# Design review: a minibinder for Arabidopsis LOB domain-containing protein 4

The binder covers a long, mostly helical surface on the LOB domain of LOB domain-containing protein 4 from Arabidopsis thaliana. This surface runs from a hydrophobic patch between helices, across a short loop, and along an extended helix lined with leucine, isoleucine and glutamine.

Target sequence: SPCAACKLLRRRCAQDCVFSPYFPADEPQKFANVHRVFGASNVNKMLQELPIHQRGDAVSSMVYEANARVRDPVYGCVGAISSLQQQIDVLQAQLALAQAEV

Starting design, a four-helix minibinder of 84 residues: PPESILSLLKKMEEKIEEFKKIYDDDDDLDEDDVKALEKILKEIKELSKEFKKEMKNPENSILIKIMAGDREDNYKLLKKIINQ

Computed backbone of the complex, before any changes:
């Protein structure tokens, strides 16, 4: 059975398909999101250039960036990371207030 | 082995939500609440430190480029964040 990538691209899913280990048929939205942001050609190129043991992390990073761009089209993941730092600063201030009131 | 960059981000987000739940759900914080908040914030800071260390690891260079979306301005901003 074709993986989600080959199903969307309407092509044969060979046994050595570069997408198959990371884009299973039962998660079609995973590849759709990555494809929309990066394009199938770029995903293929990036995965082919990586040693096999790094490909899983690369796909997870592509998924993360694709999801981040829905929320922040300009900054993507970098915007999310910047926001985390700002939130930590807020929590520090909130803790200081709570410590003063106890 | 070190935790993945994405796992560290997820853990930080979860710990921030734990902090907010205690701080926002209780108008009258007591000493036990403050001690819980102190512990959670310390954990968040430790996760942030580990995240920045992993972002500087040369083995993660391709992941960093992917997270910057292959956009030069975003890459520069990311480098500023991780070097602070």
């Amino acid at each position: 059975s074709p993986c989600a990538a080959c199903k969307l691209l309407r092509r044969r899913c060979a046994q050595d398909c570069v997408f198959s280990p990371y884009f299973p048929a039962d998660e079609p939205q995973k590849f759709a999101n990555v494809h929309r942001v990066f394009g199938a050609s770029n995903v293929n190129k990036m995965l082919q250039e990586l040693p096999i043991h790094q490909r899983g992390d690369a796909v997870s990073s592509m998924v993360y960036e694709a999801n981040a761009r829905v929320r922040d089209p300009v900054y993507g993941c970098v915007g999310a990371i910047s926001s985390l730092q700002q939130q930590i600063d807020v929590l520090q201030a909130q803790l200081a207030l709570a410590q003063a009131e106890v | 082995p070190p935790e993945s960059i994405l796992s560290l981000l997820k853990k930080m987000e979860e710990k921030i939500e734990e902090f907010k739940k205690i701080y926002d759900d209780d108008d009258d914080l007591d000493e036990d609440d403050v001690k819980a908040l102190e512990k959670i914030l310390k954990e968040i800071k430790e996760l942030s430190k580990e995240f920045k260390k992993e972002m500087k690891n040369p083995e993660n260079s391709i992941l960093i480029k992917i997270m910057a979306g292959d956009r030069e301005d975003n890459y520069k901003l990311l480098k500023k964040i991780i070097n602070q």

Binder helix 3 covers the patch around target Phe38, Met46 and Met62, and helix 4 meets target Tyr75 and Val78. Helices 1 and 2 follow the target's extended helix from Ile81 to Gln99. Every structure here, and every gain, loss or tie, is computed rather than measured. Each variant is compared with the working design, the best one up to that point.

## Leu9 to Met, Ser48 to Val, Leu77 to Lys

In terms of predicted binding, these swaps are a step backward from the starting design, which stays. Met9 adds target Cys77 and Leu84 to its contacts, while Val48 only grazes target Ile88. Lys77 trades the target's Tyr75 ring for Ser82. Losing that aromatic packing may contribute, but no swap is tested alone.

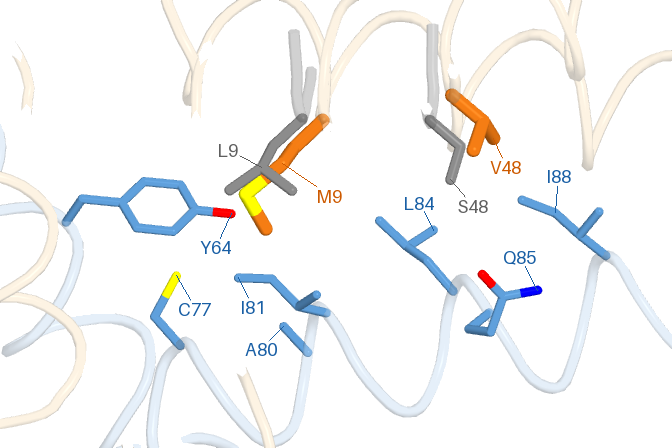
Leu9 to Met and Ser48 to Val near target Tyr64, Ile81, Leu84 and Ile88, with old side chains gray, new ones orange and target residues blue. Here and below, any dashes link polar atoms that lie close in one sampled model; the discussion ignores those that don't recur across predictions.

## Ile16 to Trp, Tyr23 to Leu, Ile62 to Asn

Of the working design and this variant, the better predicted binder is the working design. All three positions keep their partners, but binder Phe19 loses target Leu95, and binder Lys20 shifts its hydrogen bond from target Gln87 to Gln94. Bulky Trp16 may disturb helix 1, or polar Asn62 may suit target Leu50 poorly.

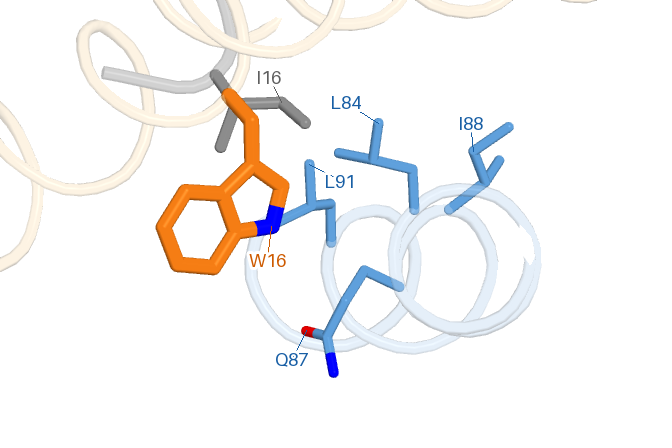
Ile16 to Trp beside target Leu84, Gln87, Ile88 and Leu91.

## Ser4 to Pro, Leu41 to Met, Met67 to Leu

What these swaps do is boost predicted binding, and all three enter the working design. Pro4 rests against target Asp57, where serine had no lasting contact. Met41 keeps target Leu91, Gln92 and Leu95, while Leu67 in helix 3 holds target Cys77 and adds Ser61. The extra packing plausibly helps, though the credit cannot be divided.

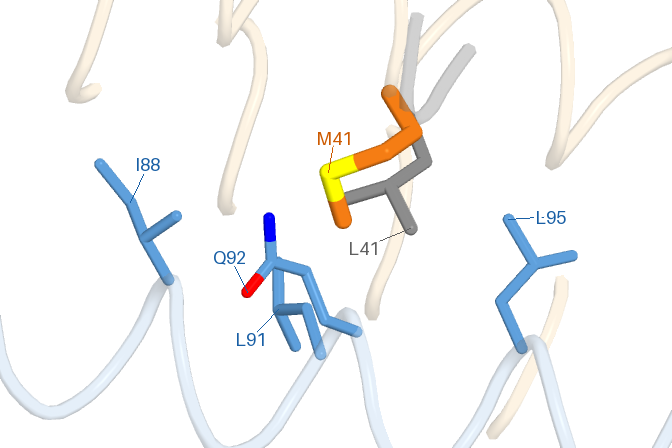
Leu41 to Met beside target Ile88, Leu91, Gln92 and Leu95.

## Ile16 to Val, Asp24 to Asn, Asn74 to His

This set is predicted to be a wash and is dropped. Val16 still reaches target Leu84, Gln87 and Leu91, suggesting that isoleucine's extra carbon is dispensable. His74 exchanges a hydrogen bond to the backbone of target Val74 for packing against neighboring Tyr75. Binder position 24 stays off the interface.

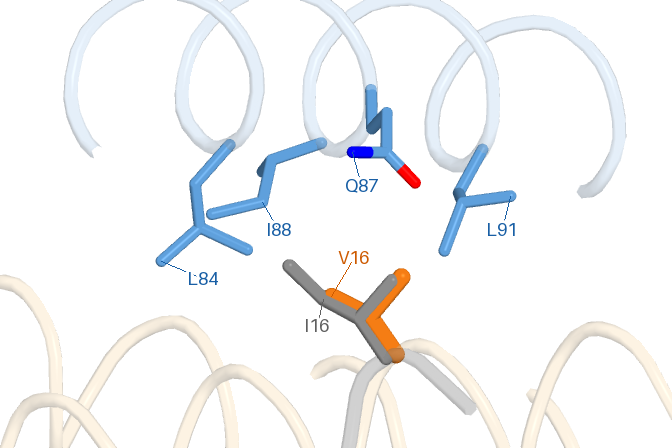
Ile16 to Val beside target Leu84, Gln87, Ile88 and Leu91.

## Glu13 to Gln, Asp24 to Asn, Arg71 to Asn

For computed binding, these swaps are neither a gain nor a loss, so the working design stands. Gln13 gives up a hydrogen bond to target Tyr64 and meets target Leu84, while Asn24 has no partner. Asn71 loses arginine's hydrogen bonds to the backbone of target Pro73 and Val74. It also removes a positive charge near target Arg69, which may compensate.

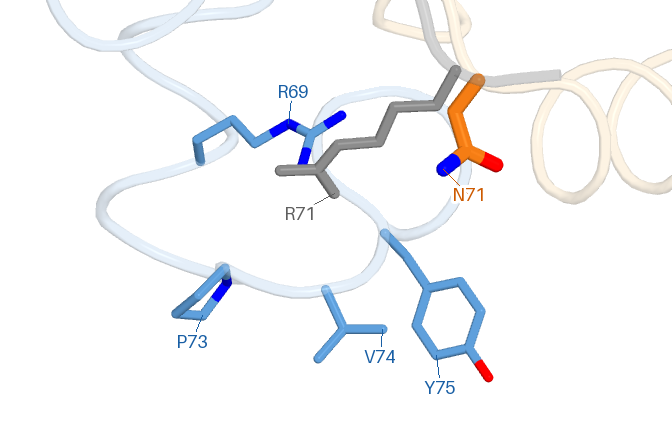
Arg71 to Asn near target Arg69, Pro73, Val74 and Tyr75.

## Met12 to Leu, Ile16 to Val, Asp70 to Leu, Asp73 to Glu

Between this variant and the working design, the predictions slightly favor the variant, and all four swaps carry forward. In the binder loop, Asp70 only skimmed the hydrophobic patch, whereas Leu70 lies against target Phe38, Asn42 and Met46. Val16 adds target Ile88, Leu12 keeps target Leu84, and Glu73 stays clear. Better nonpolar coverage may explain the small gain.

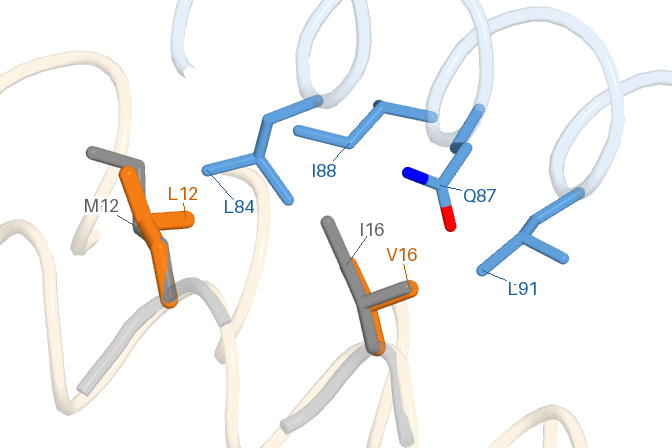
Ile16 to Val and Met12 to Leu beside target Leu84, Gln87, Ile88 and Leu91.

## Lys20 to Tyr, Leu70 to Gln, Arg71 to Ile

What this combination does is sharply reduce modelled binding, and it is discarded. Tyr20 hydrogen-bonds to target Gln94 instead of Gln87. Gln70 leaves target Asn42 and Met46 for Arg69, and Ile71 loses the bonds to the target's loop backbone. The new side chains may fit poorly in helix 1 or the binder loop, but their effects cannot be separated.

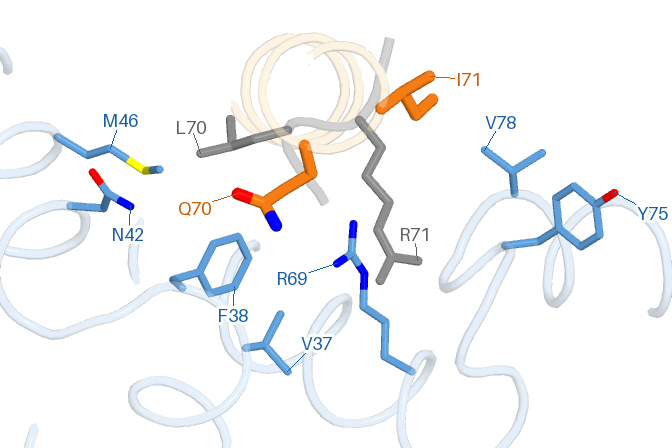
Leu70 to Gln and Arg71 to Ile near target Phe38, Asn42, Met46, Arg69 and Val78.

## Lys20 to Glu, Asp30 to Ser, Asn74 to His

These swaps are likely a wash for computed binding and are not kept. Glu20 preserves the contacts with target Gln87 and Leu91, so the sign of the charge seems unimportant there. Ser30, like aspartate, only brushes target Val102. His74 loses the bond to target Val74 but gains packing against target Val78.

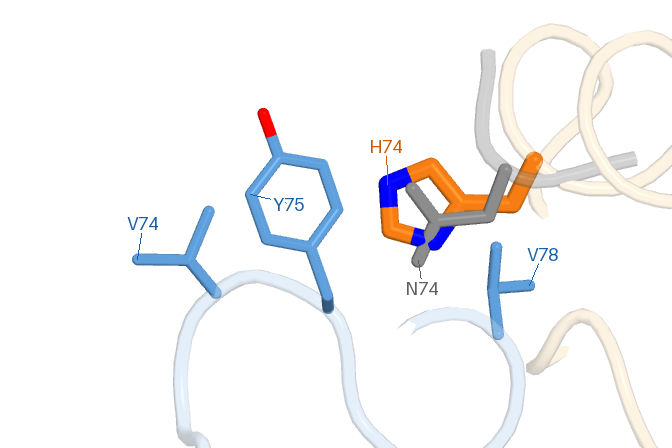
Asn74 to His beside target Val74, Tyr75 and Val78.

## Asp26 to Asn, Asp30 to Ser, Asn83 to Ser

In predicted binding, this variant neither gains nor loses, leaving the working design in place. Binder positions 26 and 83 have no stable partner before or after, and Ser30 gives up only a marginal touch on target Val102. A tie fits polar exchanges at the periphery.

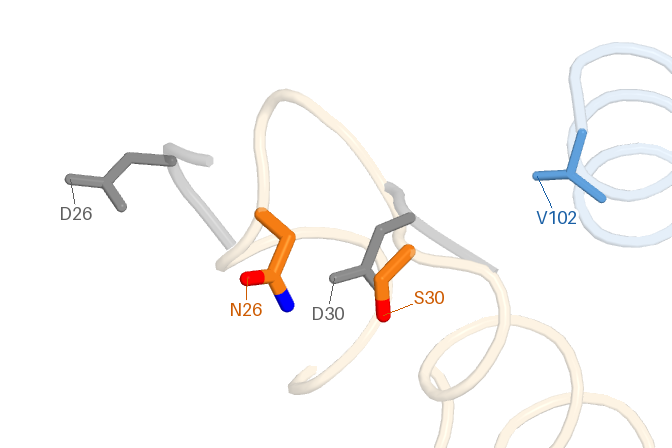
Asp30 to Ser and Asp26 to Asn, shown with target Val102.

## Ile64 to Val, Asn74 to His, Lys80 to Glu, Ile82 to Val

The better modelled binder of the two is probably the working design, which is retained. Only position 74 touches the target, with histidine again trading the target Val74 bond for Val78 packing. Since His74 also appears in tied variants, any cost may be indirect: binder Ile66, for example, loses target Phe38.

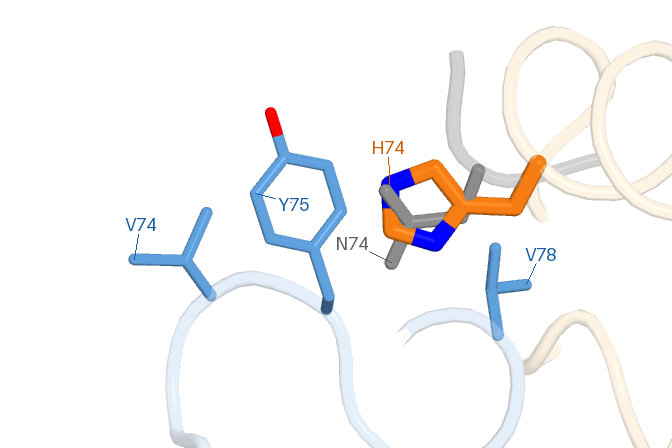
Asn74 to His with target Val74, Tyr75 and Val78.

## Lys52 to His, Gly69 to Ile, Leu77 to Val

The effect of these swaps is to cut predicted binding severely, and none is kept. His52 gains a hydrogen bond to target Gln85, but Ile69 loses glycine's backbone bond to target Arg69, and the shorter Val77 no longer reaches target Val78. Glycine permits backbone angles that isoleucine resists, so strain in the binder loop is one plausible cause.

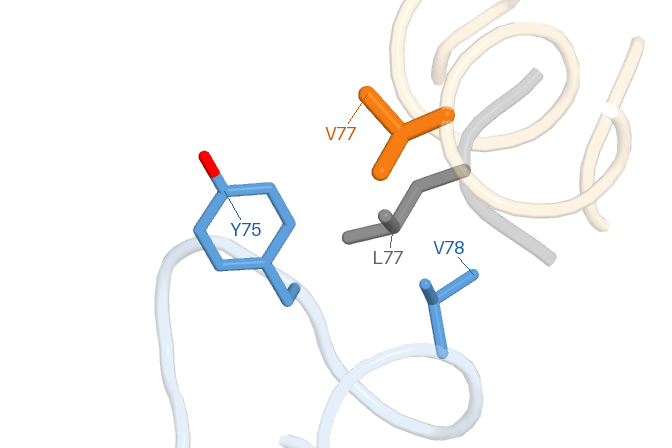
Leu77 to Val beside target Tyr75 and Val78.

## Pro4 to Thr, Leu12 to Lys, Glu13 to Thr, Leu77 to Lys

This variant is expected to be a wash and is set aside. Thr4 loosens from target Asp57, and Thr13 loses the bond to target Tyr64. Lys12 keeps target Leu84 and adds Ile88, while Lys77 this time retains both target Tyr75 and Val78. Lysine's long hydrocarbon stem can apparently stand in for leucine here.

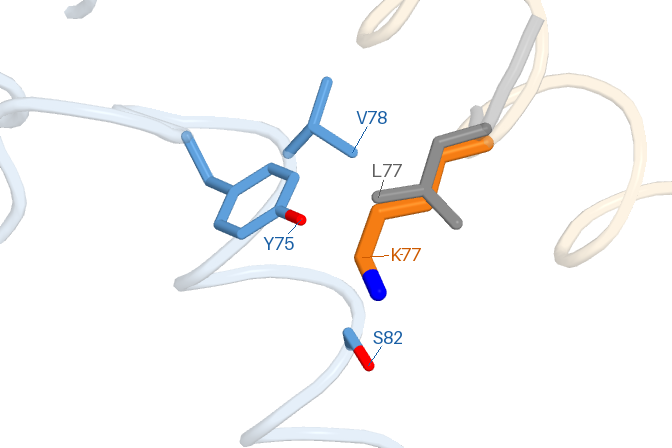
Leu77 to Lys beside target Tyr75, Val78 and Ser82.

## Pro4 to His, Glu13 to Leu, Phe19 to Leu, Leu67 to Asn

In terms of computed binding, this is a large step backward, and the working design holds. His4 leaves target Asp57, Leu13 cannot hydrogen-bond to target Tyr64, and Leu19 falls short of target Leu95. Polar Asn67 gives up close packing with target Ser61 and Cys77. Because the preceding variant tolerates similar losses at binder positions 4 and 13, positions 19 and 67 are the likelier causes.

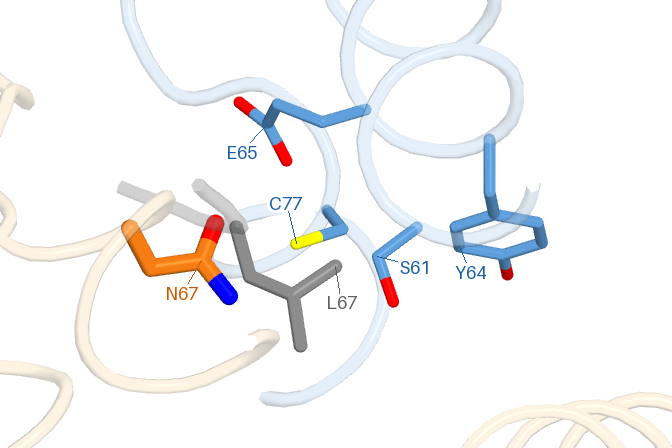
Leu67 to Asn near target Ser61, Tyr64, Glu65 and Cys77.

## Ile5 to Pro, Lys10 to Ile, Lys80 to Glu

Of the two designs, the better predicted binder is the variant, which becomes the working design. Positions 5 and 80 stay off the interface, and Ile10 touches target Tyr64 less than lysine did, so their own contacts do not explain the gain. Helix 1 may settle differently, since binder Leu6 gains target Ser61 and binder Leu12 gains target Ile88.

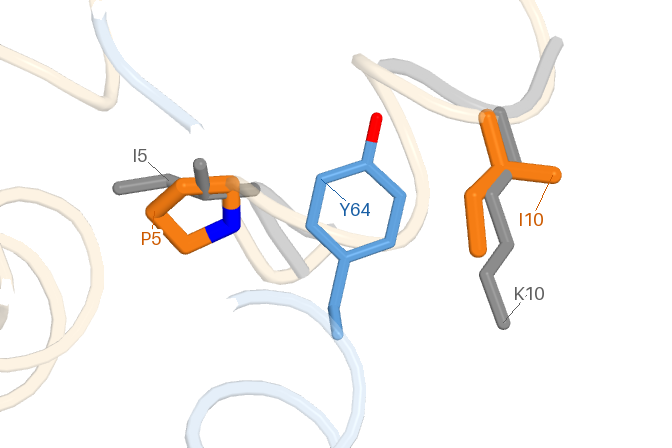
Lys10 to Ile and Ile5 to Pro, shown with target Tyr64.

## Glu38 to Lys, Ile62 to Gly, Leu78 to Ile

These swaps basically leave modelled binding as it was and are not adopted. Lys38 stays on target Leu95 and replaces a hydrogen bond to target Gln99 with packing. Gly62 nearly loses target Leu50, while binder Ile78 adds target Ile81. These changes may be minor or may cancel.

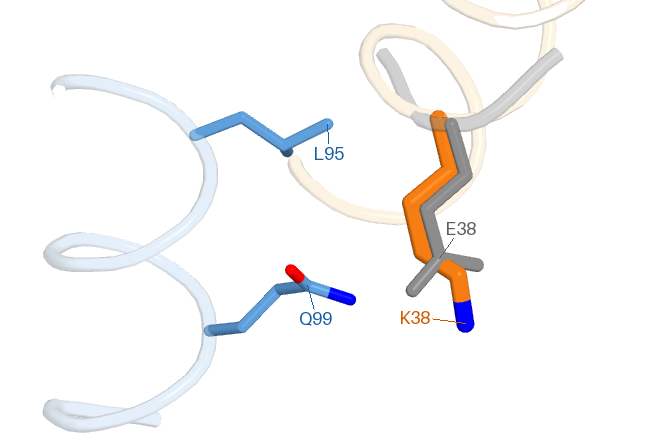
Glu38 to Lys beside target Leu95 and Gln99.

## Leu6 to Asn, Ile44 to Val, Ile66 to Trp

This set is predicted to be a major setback and is dropped. Binder Ile66 nestles among target Phe38, Met46, Ala58, Ser61 and Met62, whereas tryptophan keeps only the methionines, suggesting that it is too large for the site. Asn6 hydrogen-bonds to target Ser61 but loses target Tyr64, which may add to the cost. Val44 retains target Ile88.

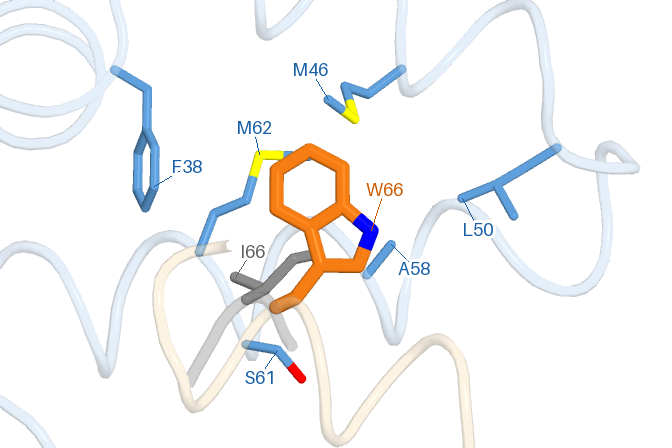
Ile66 to Trp near target Phe38, Met46, Ala58, Ser61 and Met62.

## Val16 to Asp, Leu77 to Arg, Leu78 to Tyr

For predicted binding, this variant is a step back from the working design, which stays. Asp16 keeps target Leu84 but loses Ile88 and Leu91. Binder Arg77 holds its partners, and binder Tyr78 adds target Ile81 and a bond to the backbone of target Val78. The likeliest problem is Asp16, since a carboxylate is costly to bury among hydrophobic side chains.

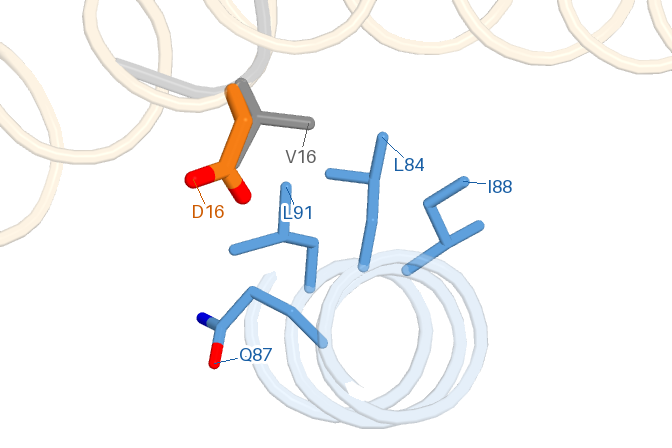
Val16 to Asp beside target Leu84, Gln87, Ile88 and Leu91.

## Asp30 to Ser, Leu70 to Gly, Arg71 to Asp

Neither this variant nor the working design is the better computed binder, so nothing carries forward. Ser30 drifts clear of target Val102, and Gly70 surrenders most contact with the hydrophobic patch. Asp71 loses the bonds to target Pro73 and Val74 but ends the like-charge pairing with target Arg69. Either that relief offsets the losses, or these loop contacts contribute little.

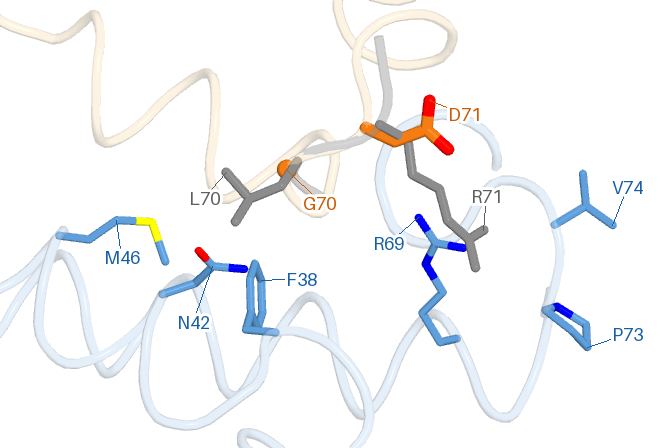
Arg71 to Asp and Leu70 to Gly near target Phe38, Met46, Arg69, Pro73 and Val74.

## Glu13 to Gln, Leu29 to Phe, Ile62 to Glu, Arg71 to Asn

These swaps are likely a wash in predicted binding and are left out. Gln13 keeps the bond to target Tyr64, and Phe29 settles against target Ala98. Glu62 adds target Met46 but brings a negative charge near target Glu49, while Asn71 again sheds both arginine's bonds and its repulsion. Gains and losses may balance.

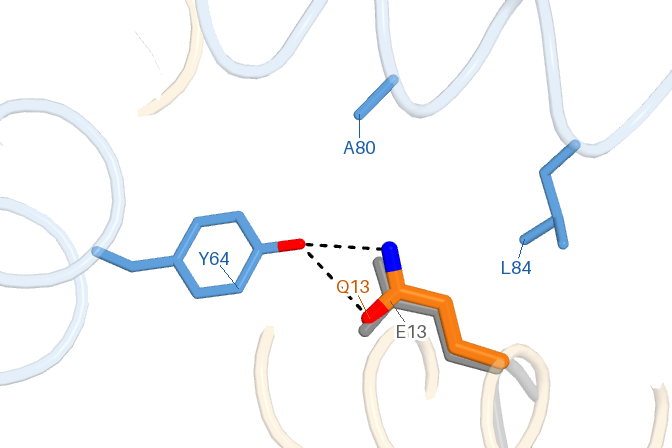
Glu13 to Gln near target Tyr64, Ala80 and Leu84.

## The final design and what this target wants

The best design overall is the one completed by Ile5 to Pro, Lys10 to Ile and Lys80 to Glu. It also carries Pro4, Leu12, Val16, Met41, Leu67, Leu70 and Glu73, and is predicted to bind far better than the starting design, with a confidently modelled interface.

Final sequence: PPEPPLSLLIKLEEKVEEFKKIYDDDDDLDEDDVKALEKIMKEIKELSKEFKKEMKNPENSILIKILAGLREENYKLLKEIINQ

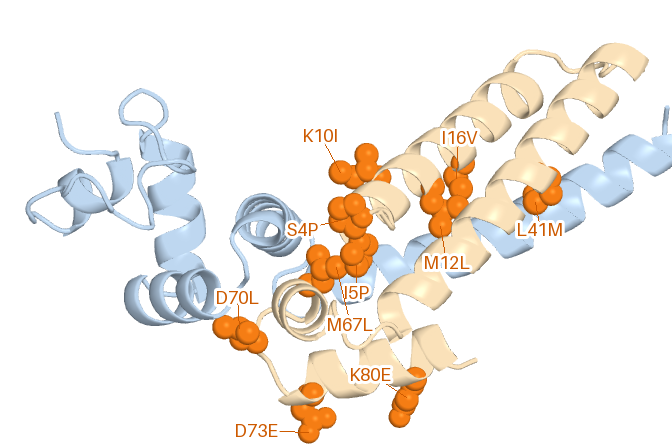
The final complex, with the target pale blue, the binder pale orange and side chains that differ from the start as orange spheres.

The predictions favor a continuous nonpolar face along the target's extended helix. Binder Leu9, Leu12, Val16, Phe19, Met41, Ile44 and Phe51 cover target Ile81, Leu84, Ile88, Leu91 and Leu95. Position 16 suits valine or isoleucine, and position 19 appears to benefit from phenylalanine's reach. At the other end, the predictions favor medium-sized hydrophobic side chains: binder Ile66 in the patch, with Leu6 and Leu67 around target Ser61. They also favor keeping binder Gly69 in the loop, and a side chain at position 77 long enough to span target Tyr75 and Val78. Prolines at binder positions 4 and 5 both accompany predicted gains.

Binder positions 13, 30, 38, 62, 70, 71 and 74 appear more forgiving, as each changes in at least one tied variant. The choices to avoid are tryptophan at 16 or 66, aspartate at 16, asparagine at 6 or 67, isoleucine at 69, and the combination of Tyr20, Gln70 and Ile71. Each warning is inferred from swaps made in groups, but together they suggest that a new hydrogen bond is unlikely to repay the loss of well-fitted hydrophobic packing on this target.